# Fitting a nanobody to a helical face of a response regulator

How can a binder cover exposed nonpolar side chains while accommodating the acidic and hydroxyl groups around them? That is the problem posed by this mostly helical site on a putative two-component response regulator from Chloroflexota. All structures and outcomes here are computed, and none has been measured.

Target, possibly one domain of the protein: MKAQFTFEPTAEVLDQEALQSIVEMFGDEDPNAILELIDTFLVESTNQYEEMRAALAAGDWVKLHRMAHSLKSSSATFGAMRLSQISAFIEQVARAQCQEADCMALLEQLAAEHQAACEQLRQARARFAGESVD

Starting nanobody: QVQLVESGGGVVQPGRSLRLSCAASGFTFAVLFSGWYRQAPGKQRELVASIIGRRGKTNYADSVKGRFTISRDNSKNTMYLQMNSLKPEDTAVYYCAKSLTLDGDPDVNYWGQGTQVTVSS

The predicted pose of the binder on its target:
């Protein structure tokens, strides 16, 4: 019987309080830091997803679970909690070489959560950029 | 692919200085976590200094505050650790690390191979 993935009831596509915490970390001394951090995440989370797809196709379970762990952590940093949760589940089942779960289906699910998180992050970036210009 | 290469380790007398370098290739995360860890014989690897953000917000372990300074040169994709007033207890293998997070997670860091620092007479 294959393991099933479910989201925590409170999981958000994007937790705006996490982004606000990043803004507060840098304060007025580096008002553009949040923009650079979002841009970095948008690029690198896409690279990590692509590496996960390639790793699954190659049966490279070590790379799959490492990339999933990294995406789990970076997604949580930026408040992408649904993306973080499915990444954590893929990390877990990749340790068992996906024998307990359909990792192709899970990666399709992750791709949808990644797209949703990135869209909301781009919207948040636009808001921060307008506030920084003003 | 990501590679981190440390240099600048060596054997020095107590009270002297060393400057470690970490050259990165494969990707640049200049605004995310970069840090120096060390591992003394028989001890766990510990975070010594970290730097995040474009303007370089730094943190230091209490044991090195005031003696060590982390810095970076983003044009060379290189991070530095200036170690002054070295003590025998600073003897360790020093590792540089980078990650896609705002804190260093040993399980997700990219690691260098390490450089030995030995402080003894």
């Amino acid at each position: 019987m294959k393991a099933q993935f479910t989201f925590e009831p409170t999981a958000e596509v994007l937790d705006q309080e996490a982004l606000q915490s990043i803004v507060e970390m840098f304060g007025d001394e580096d008002p553009n830091a949040i923009l650079e951090l979002i841009d970095t995440f948008l690029v690198e989370s896409t690279n990590q997803y692509e590496e996960m797809r390639a790793a699954l196709a190659a049966g490279d379970w070590v790379k799959l679970h490492r990339m999933a762990h990294s995406l789990k952590s970076s997604s949580a940093t930026f408040g992408a909690m649904r993306l973080s949760q499915i990444s954590a589940f893929i990390e877990q089942v990749a340790r068992a070489q996906c024998q307990e779960a359909d990792c192709m289906a899970l990666l399709e699910q992750l791709a949808a959560e990644h797209q949703a998180a990135c869209e909301q992050l781009r919207q948040a970036r636009a808001r921060f950029a307008g506030e920084s210009v003003d | 692919q990501v590679q981190l290469v440390e240099s600048g380790g060596g054997v020095v007398q107590p009270g002297r200085s060393l400057r470690l370098s970490c050259a990165a290739s494969g990707f640049t995360f200049a605004v995310l976590f970069s840090g120096w860890y060390r591992q003394a014989p028989g001890k766990q690897r510990e975070l010594v200094a970290s730097i995040i953000g474009r303007r370089g917000k730094t943190n230091y372990a209490d044991s090195v505050k005031g003696r060590f300074t982390i810095s970076r040169d983003n044009s060379k994709n290189t991070m530095y650790l200036q170690m002054n007033s070295l003590k025998p207890e600073d003897t360790a293998v020093y590792y540089c690390a980078k990650s896609l997070t705002l804190d260093g997670d040993p399980d997700v860091n990219y690691w260098g191979q390490g450089t030995q620092v030995t402080v003894s007479s």

Numbering is sequential along each chain, not an antibody scheme. Residues belong to the binder unless marked as the target's. Each round mutates the incumbent, the best design so far.

## The three binding loops

Round 1. The starting design has no reliable placement on the target, so its contacts are unknown. What does F29R/R55T/L100Y/D107N, spanning all three CDRs, do?

Result: The variant ranks worse and is dropped. It also lacks a reliable placement, so contacts cannot explain the difference.

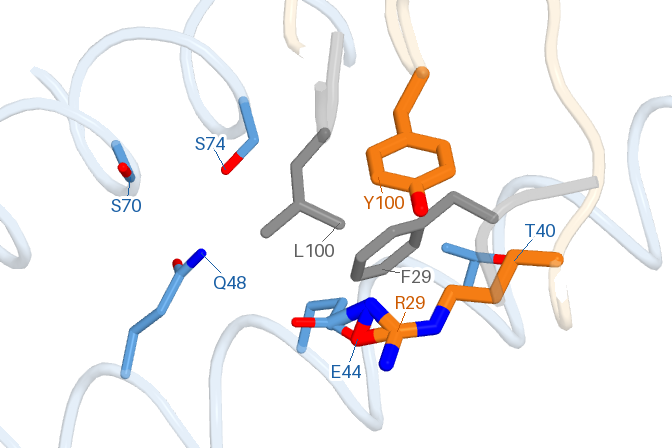
L100Y and F29R near target T40, E44, Q48, S70 and S74, with old side chains gray, new ones orange and target residues blue. Dashes in these pictures mark polar contacts in a single prediction; the discussion ignores those that don't recur across predictions.

Round 2. Again with no contacts as a guide, how does V31T/R55N/L102G/D107N fare, replacing two nonpolar side chains and removing two charges?

Result: It scores below the start, which stays. The binding geometry remains uncertain, as does the cause.

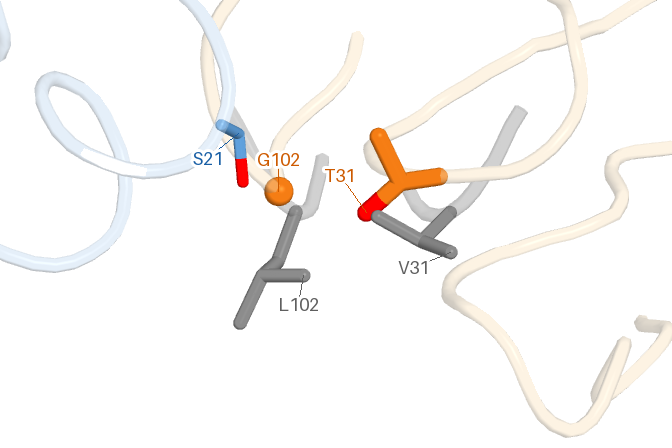
V31T and L102G with target S21.

Round 3. V31L/S34M/T101F/L102P adds nonpolar bulk and a proline to the same unplaced design. How does it compare?

Result: The set is predicted to be deleterious and is discarded. No dependable complex emerges to suggest why.

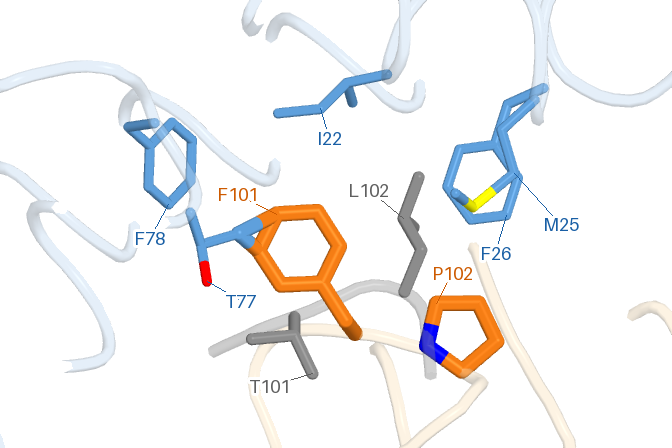
T101F and L102P with target I22, M25, F26, T77 and F78.

Round 4. V31S/L32I makes one CDR1 residue small and polar and moves the branch point of its neighbour. Neither old residue has known contacts. What follows?

Result: The pair ranks far better and becomes the incumbent. The nanobody now has a defined placement, with I32 against target I22 and L37, and S31 grazing target F26 and L37. Isoleucine may fit this nonpolar patch while serine relieves crowding beside it, but neither mutation is tested alone.

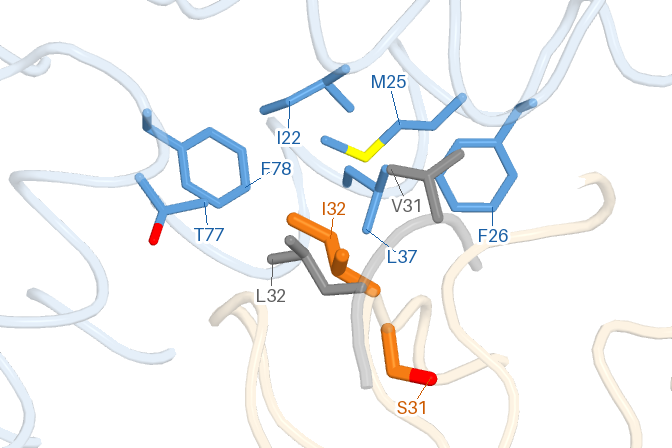
L32I and V31S with target I22, M25, F26, L37, T77 and F78.

## The nonpolar patch and its polar rim

Round 5. I32 rests on target I22 and L37, and L100 on target T40, F41 and F78. What is the effect of I32V/L100I, which keeps both aliphatic?

Result: It scores far below the incumbent, and the placement becomes uncertain. One mutation removes a carbon and the other shifts a branch, so at least one position probably depends on exact shape as well as hydrophobicity.

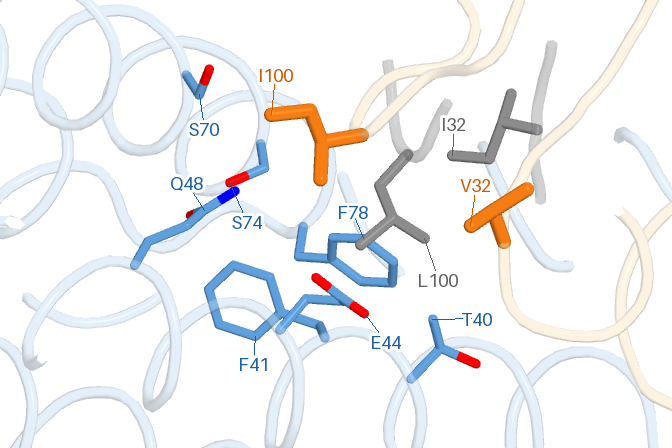
L100I and I32V with target T40, F41, E44 and F78 among the surrounding residues.

Round 6. F29 lies against target T40, L102 against target M25 and V108 against target S70, while S31 brushes target F26 and L37. Where does F29S/S31G/L102P/V108T rank?

Result: It ranks worse. S29 makes no lasting contact, G31 keeps the light touches, P102 shifts to target T77, and T108 only skims target S70 and S73. Elsewhere, A30 leaves target L37, and R55 loses its backbone hydrogen bond to target M25 and its packing on target F26. Thinner packing across several loops is the likely cost.

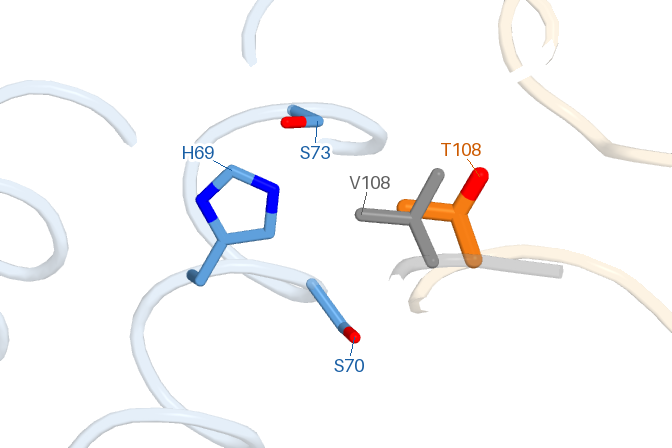
V108T beside target H69, S70 and S73.

Round 7. V108 sits on target S70, and Y110 lies along target E44, hydrogen bonding to it and to target Q48. What happens when V108Q/Y110N installs two amides?

Result: The pair is predicted to be strongly deleterious, leaving no trustworthy complex. Asparagine can form hydrogen bonds but probably lacks tyrosine's reach and packing surface. Glutamine at 108 may contribute too.

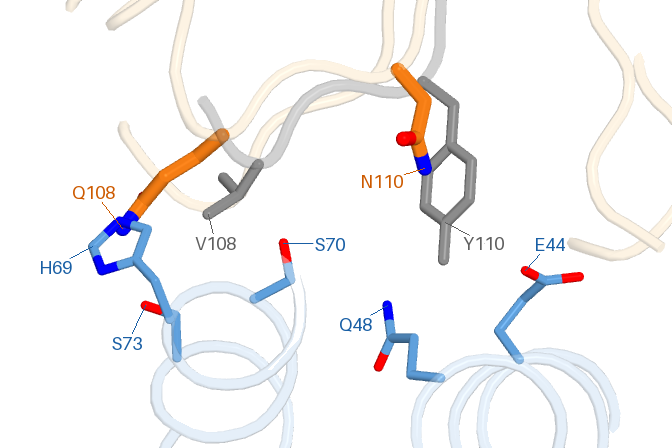
V108Q and Y110N with target E44, Q48, H69, S70 and S73.

Round 8. I32 meets target I22 and L37, T101 meets target S73, D105 hydrogen bonds to target H69, and D107 grazes target H69 and S70. How does I32F/T101H/D105H/D107L fare?

Result: It ranks far worse and cannot be placed with confidence. Rings at 32 and 101 may crowd the interface, and D105H removes a carboxylate suited to pairing with histidine. These effects cannot be separated.

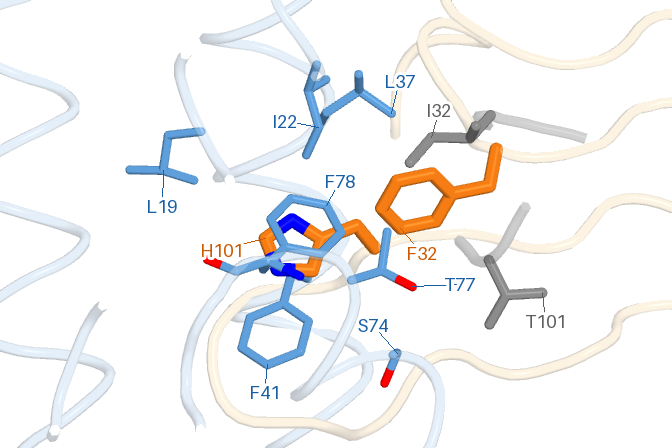
I32F and T101H with target L19, I22, L37, F41, S74, T77 and F78.

Round 9. A30 nestles against target E36 and L37, its backbone hydrogen bonding to target T40. L102 touches target M25, V108 touches target S70, and D103 has no stable partner. What does A30G/L102P/D103S/V108T do?

Result: The variant scores far below the incumbent and loses its defined placement. Round 6 retained one with L102P/V108T, which casts suspicion on A30G or D103S. Glycine is the likelier cause, since it removes a contacting methyl group and loosens the backbone.

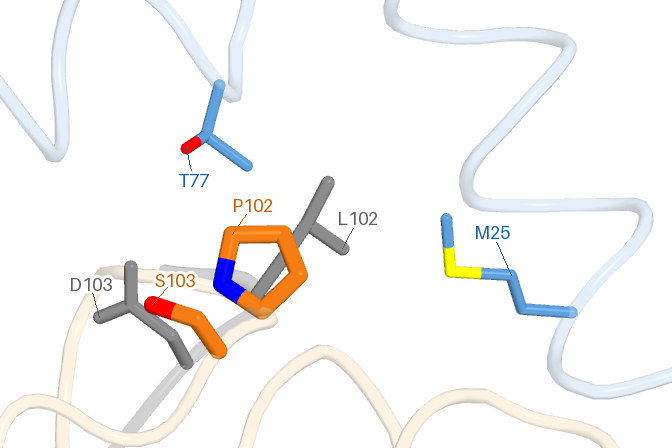
L102P and D103S with target M25 and T77.

## The helix flanks and the target's acidic loop

Round 10. A30I/G53F enlarges two small residues. A30 contacts target E36, L37 and T40, while G53 lightly touches target M25 and F26. How does the target respond?

Result: This pair is predicted to be strongly deleterious. I30 still contacts target E36 and L37, and F53 lies against target F26, but the backbone hydrogen bonds from position 30 to target T40 and from R55 to target M25 disappear. The added bulk plausibly holds the loops away from their partners.

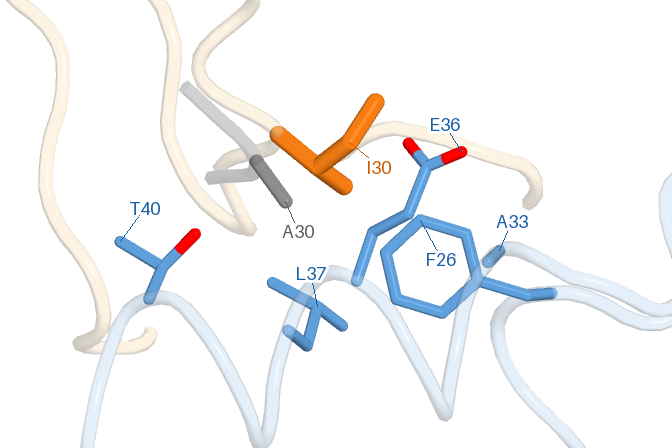
A30I with target F26, A33, E36, L37 and T40.

Round 11. Besides its backbone bond to target M25, R55 lies over target F26 and G27 and forms a salt bridge with target E29. S31 skims target F26 and L37, D107 skims target H69 and S70, and V108 rests on target S70. What comes of S31R/R55A/D107S/V108I?

Result: It ranks far worse, with no reliable geometry. Arginine may be too large for position 31. The R55 side chain is also lost, but four simultaneous mutations cannot establish whether that matters.

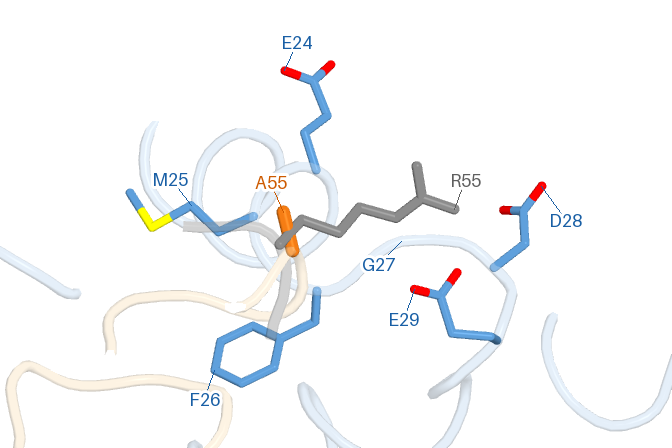
R55A beside target E24, M25, F26, G27, D28 and E29.

Round 12. T28 just reaches target E36, and V108 contacts target S70. How does T28R/V108Y compare?

Result: The pair scores far below the incumbent, and its placement is unresolved. Arginine could in principle pair with target E36, but no such benefit is evident. Tyrosine may overfill the space at 108, although either mutation could be responsible.

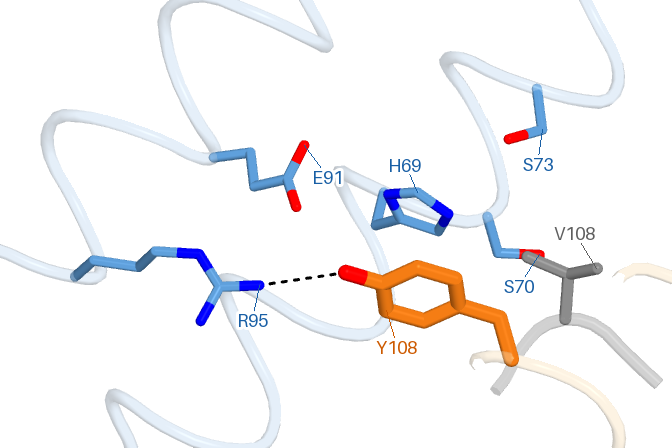
V108Y with target H69, S70, S73, E91 and R95.

## The CDR2 and CDR3 edges

Round 13. F27 and S34 have no persistent target contacts, I52 grazes target M25, and R55 engages target M25, F26, G27 and E29. What is the effect of F27V/S34M/I52L/R55E?

Result: The set is predicted to be beneficial and replaces the round 4 incumbent. L52 settles against target M25, and L100 gains contact with target E44, while V27, M34 and E55 make no steady contact. Closer packing or altered loop support may explain the gain. The R55 salt bridge appears dispensable in this combination.

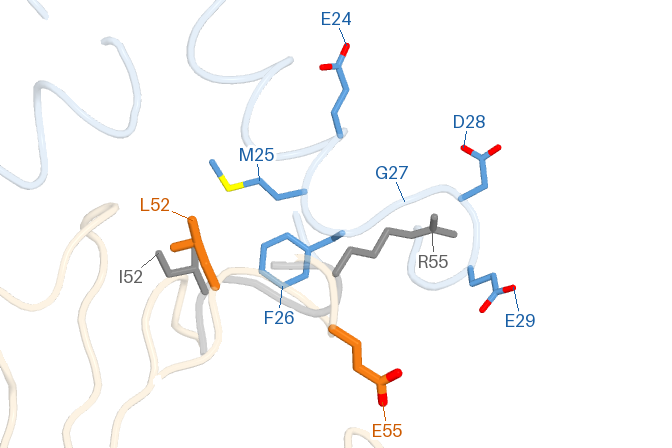
R55E and I52L with target E24, M25, F26, G27, D28 and E29.

Round 14. V27F/L52I/D103S/V108I reverses two of those mutations and adds two in CDR3. L52 contacts target M25 and V108 contacts target S70, while V27 and D103 lack steady partners. Where does it rank?

Result: It is predicted to be about neutral, so the incumbent stays. F27 meets target T40, I108 meets target H69 and S70, I52 only brushes target M25, and S103 remains unengaged. R54 gains a backbone hydrogen bond with target M25 and R72 reaches target F26, but L100 leaves target E44 and L102 leaves target T77. Gains and losses may cancel, or the retained S34M/R55E may account for the previous improvement.

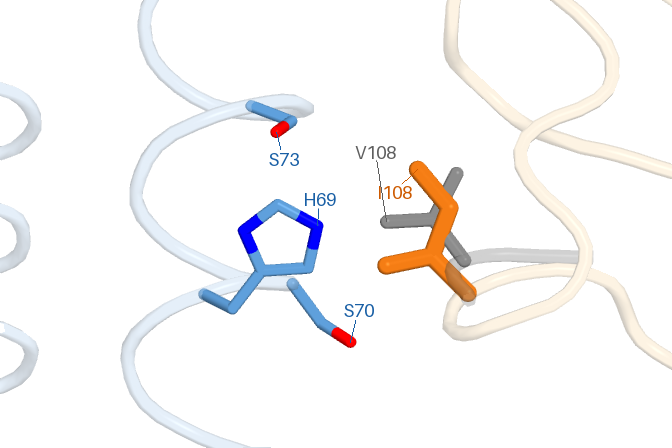
V108I beside target H69, S70 and S73.

Round 15. S31 grazes target F26 and L37, L102 spans target M25 and T77, D105 hydrogen bonds to target H69, and Y110 both bonds to and lies against target E44. What does S31L/L102Q/D105S/Y110R do?

Result: It ranks far worse, gives no dependable complex and is dropped. Crowding at 31, polarity at 102 and disrupted hydrogen bonds are all plausible causes. Offering arginine to target E44 does not rescue the set.

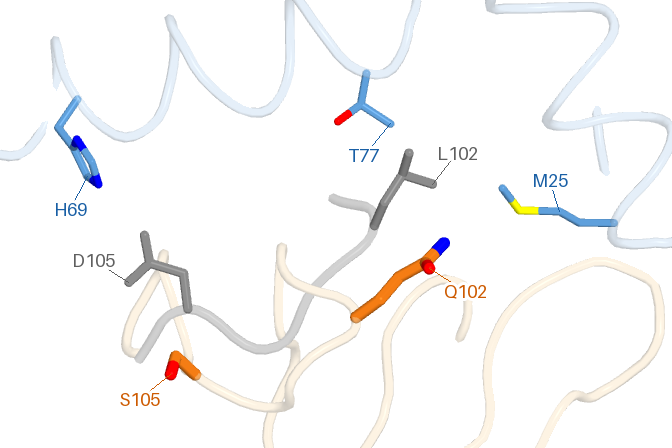
L102Q and D105S with target M25, H69 and T77.

## The whole interface

The best design comes from round 13 and carries F27V/V31S/L32I/S34M/I52L/R55E. It ranks far better than the start, and its interface is predicted with moderate confidence.

Final nanobody: QVQLVESGGGVVQPGRSLRLSCAASGVTFASIFMGWYRQAPGKQRELVASILGREGKTNYADSVKGRFTISRDNSKNTMYLQMNSLKPEDTAVYYCAKSLTLDGDPDVNYWGQGTQVTVSS

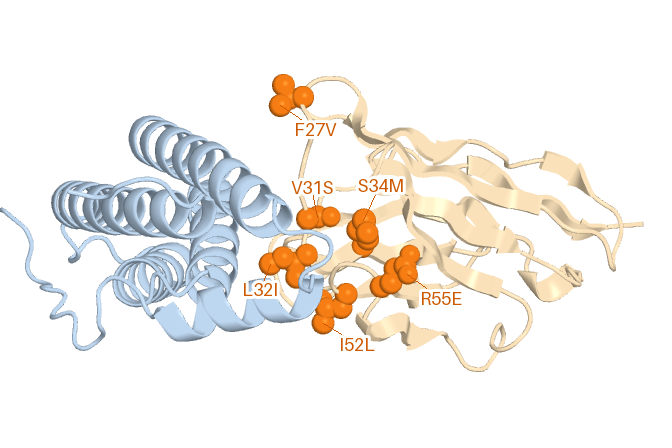
The final complex, with the target pale blue, the binder pale orange and side chains that differ from the start as orange spheres.

The predictions favor closely fitted aliphatic side chains on the nonpolar patch: I32 against target I22, L37 and F78, and L100 against target T40, F41, E44 and F78. Leucines at 52 and 102 cover target M25. Nearby, they favor a small serine at 31 and an alanine at 30, whose backbone bonds to target T40.

Around the rim, the favored model has aromatic F29 and Y110 against target E44, with hydrogen bonds from Y110 to that glutamate and from acidic D105 to target H69. T101 covers target S73 and S74, and R54 lies on target F26 and D30. Valine, or perhaps isoleucine, at 108 suits target S70.

The predictions disfavor combinations that add bulk at 30, 31 or 53, reshape I32 and L100, put polar or aromatic residues at 108, or replace D105 or Y110. Because every round changes several residues, each of these preferences remains an inference.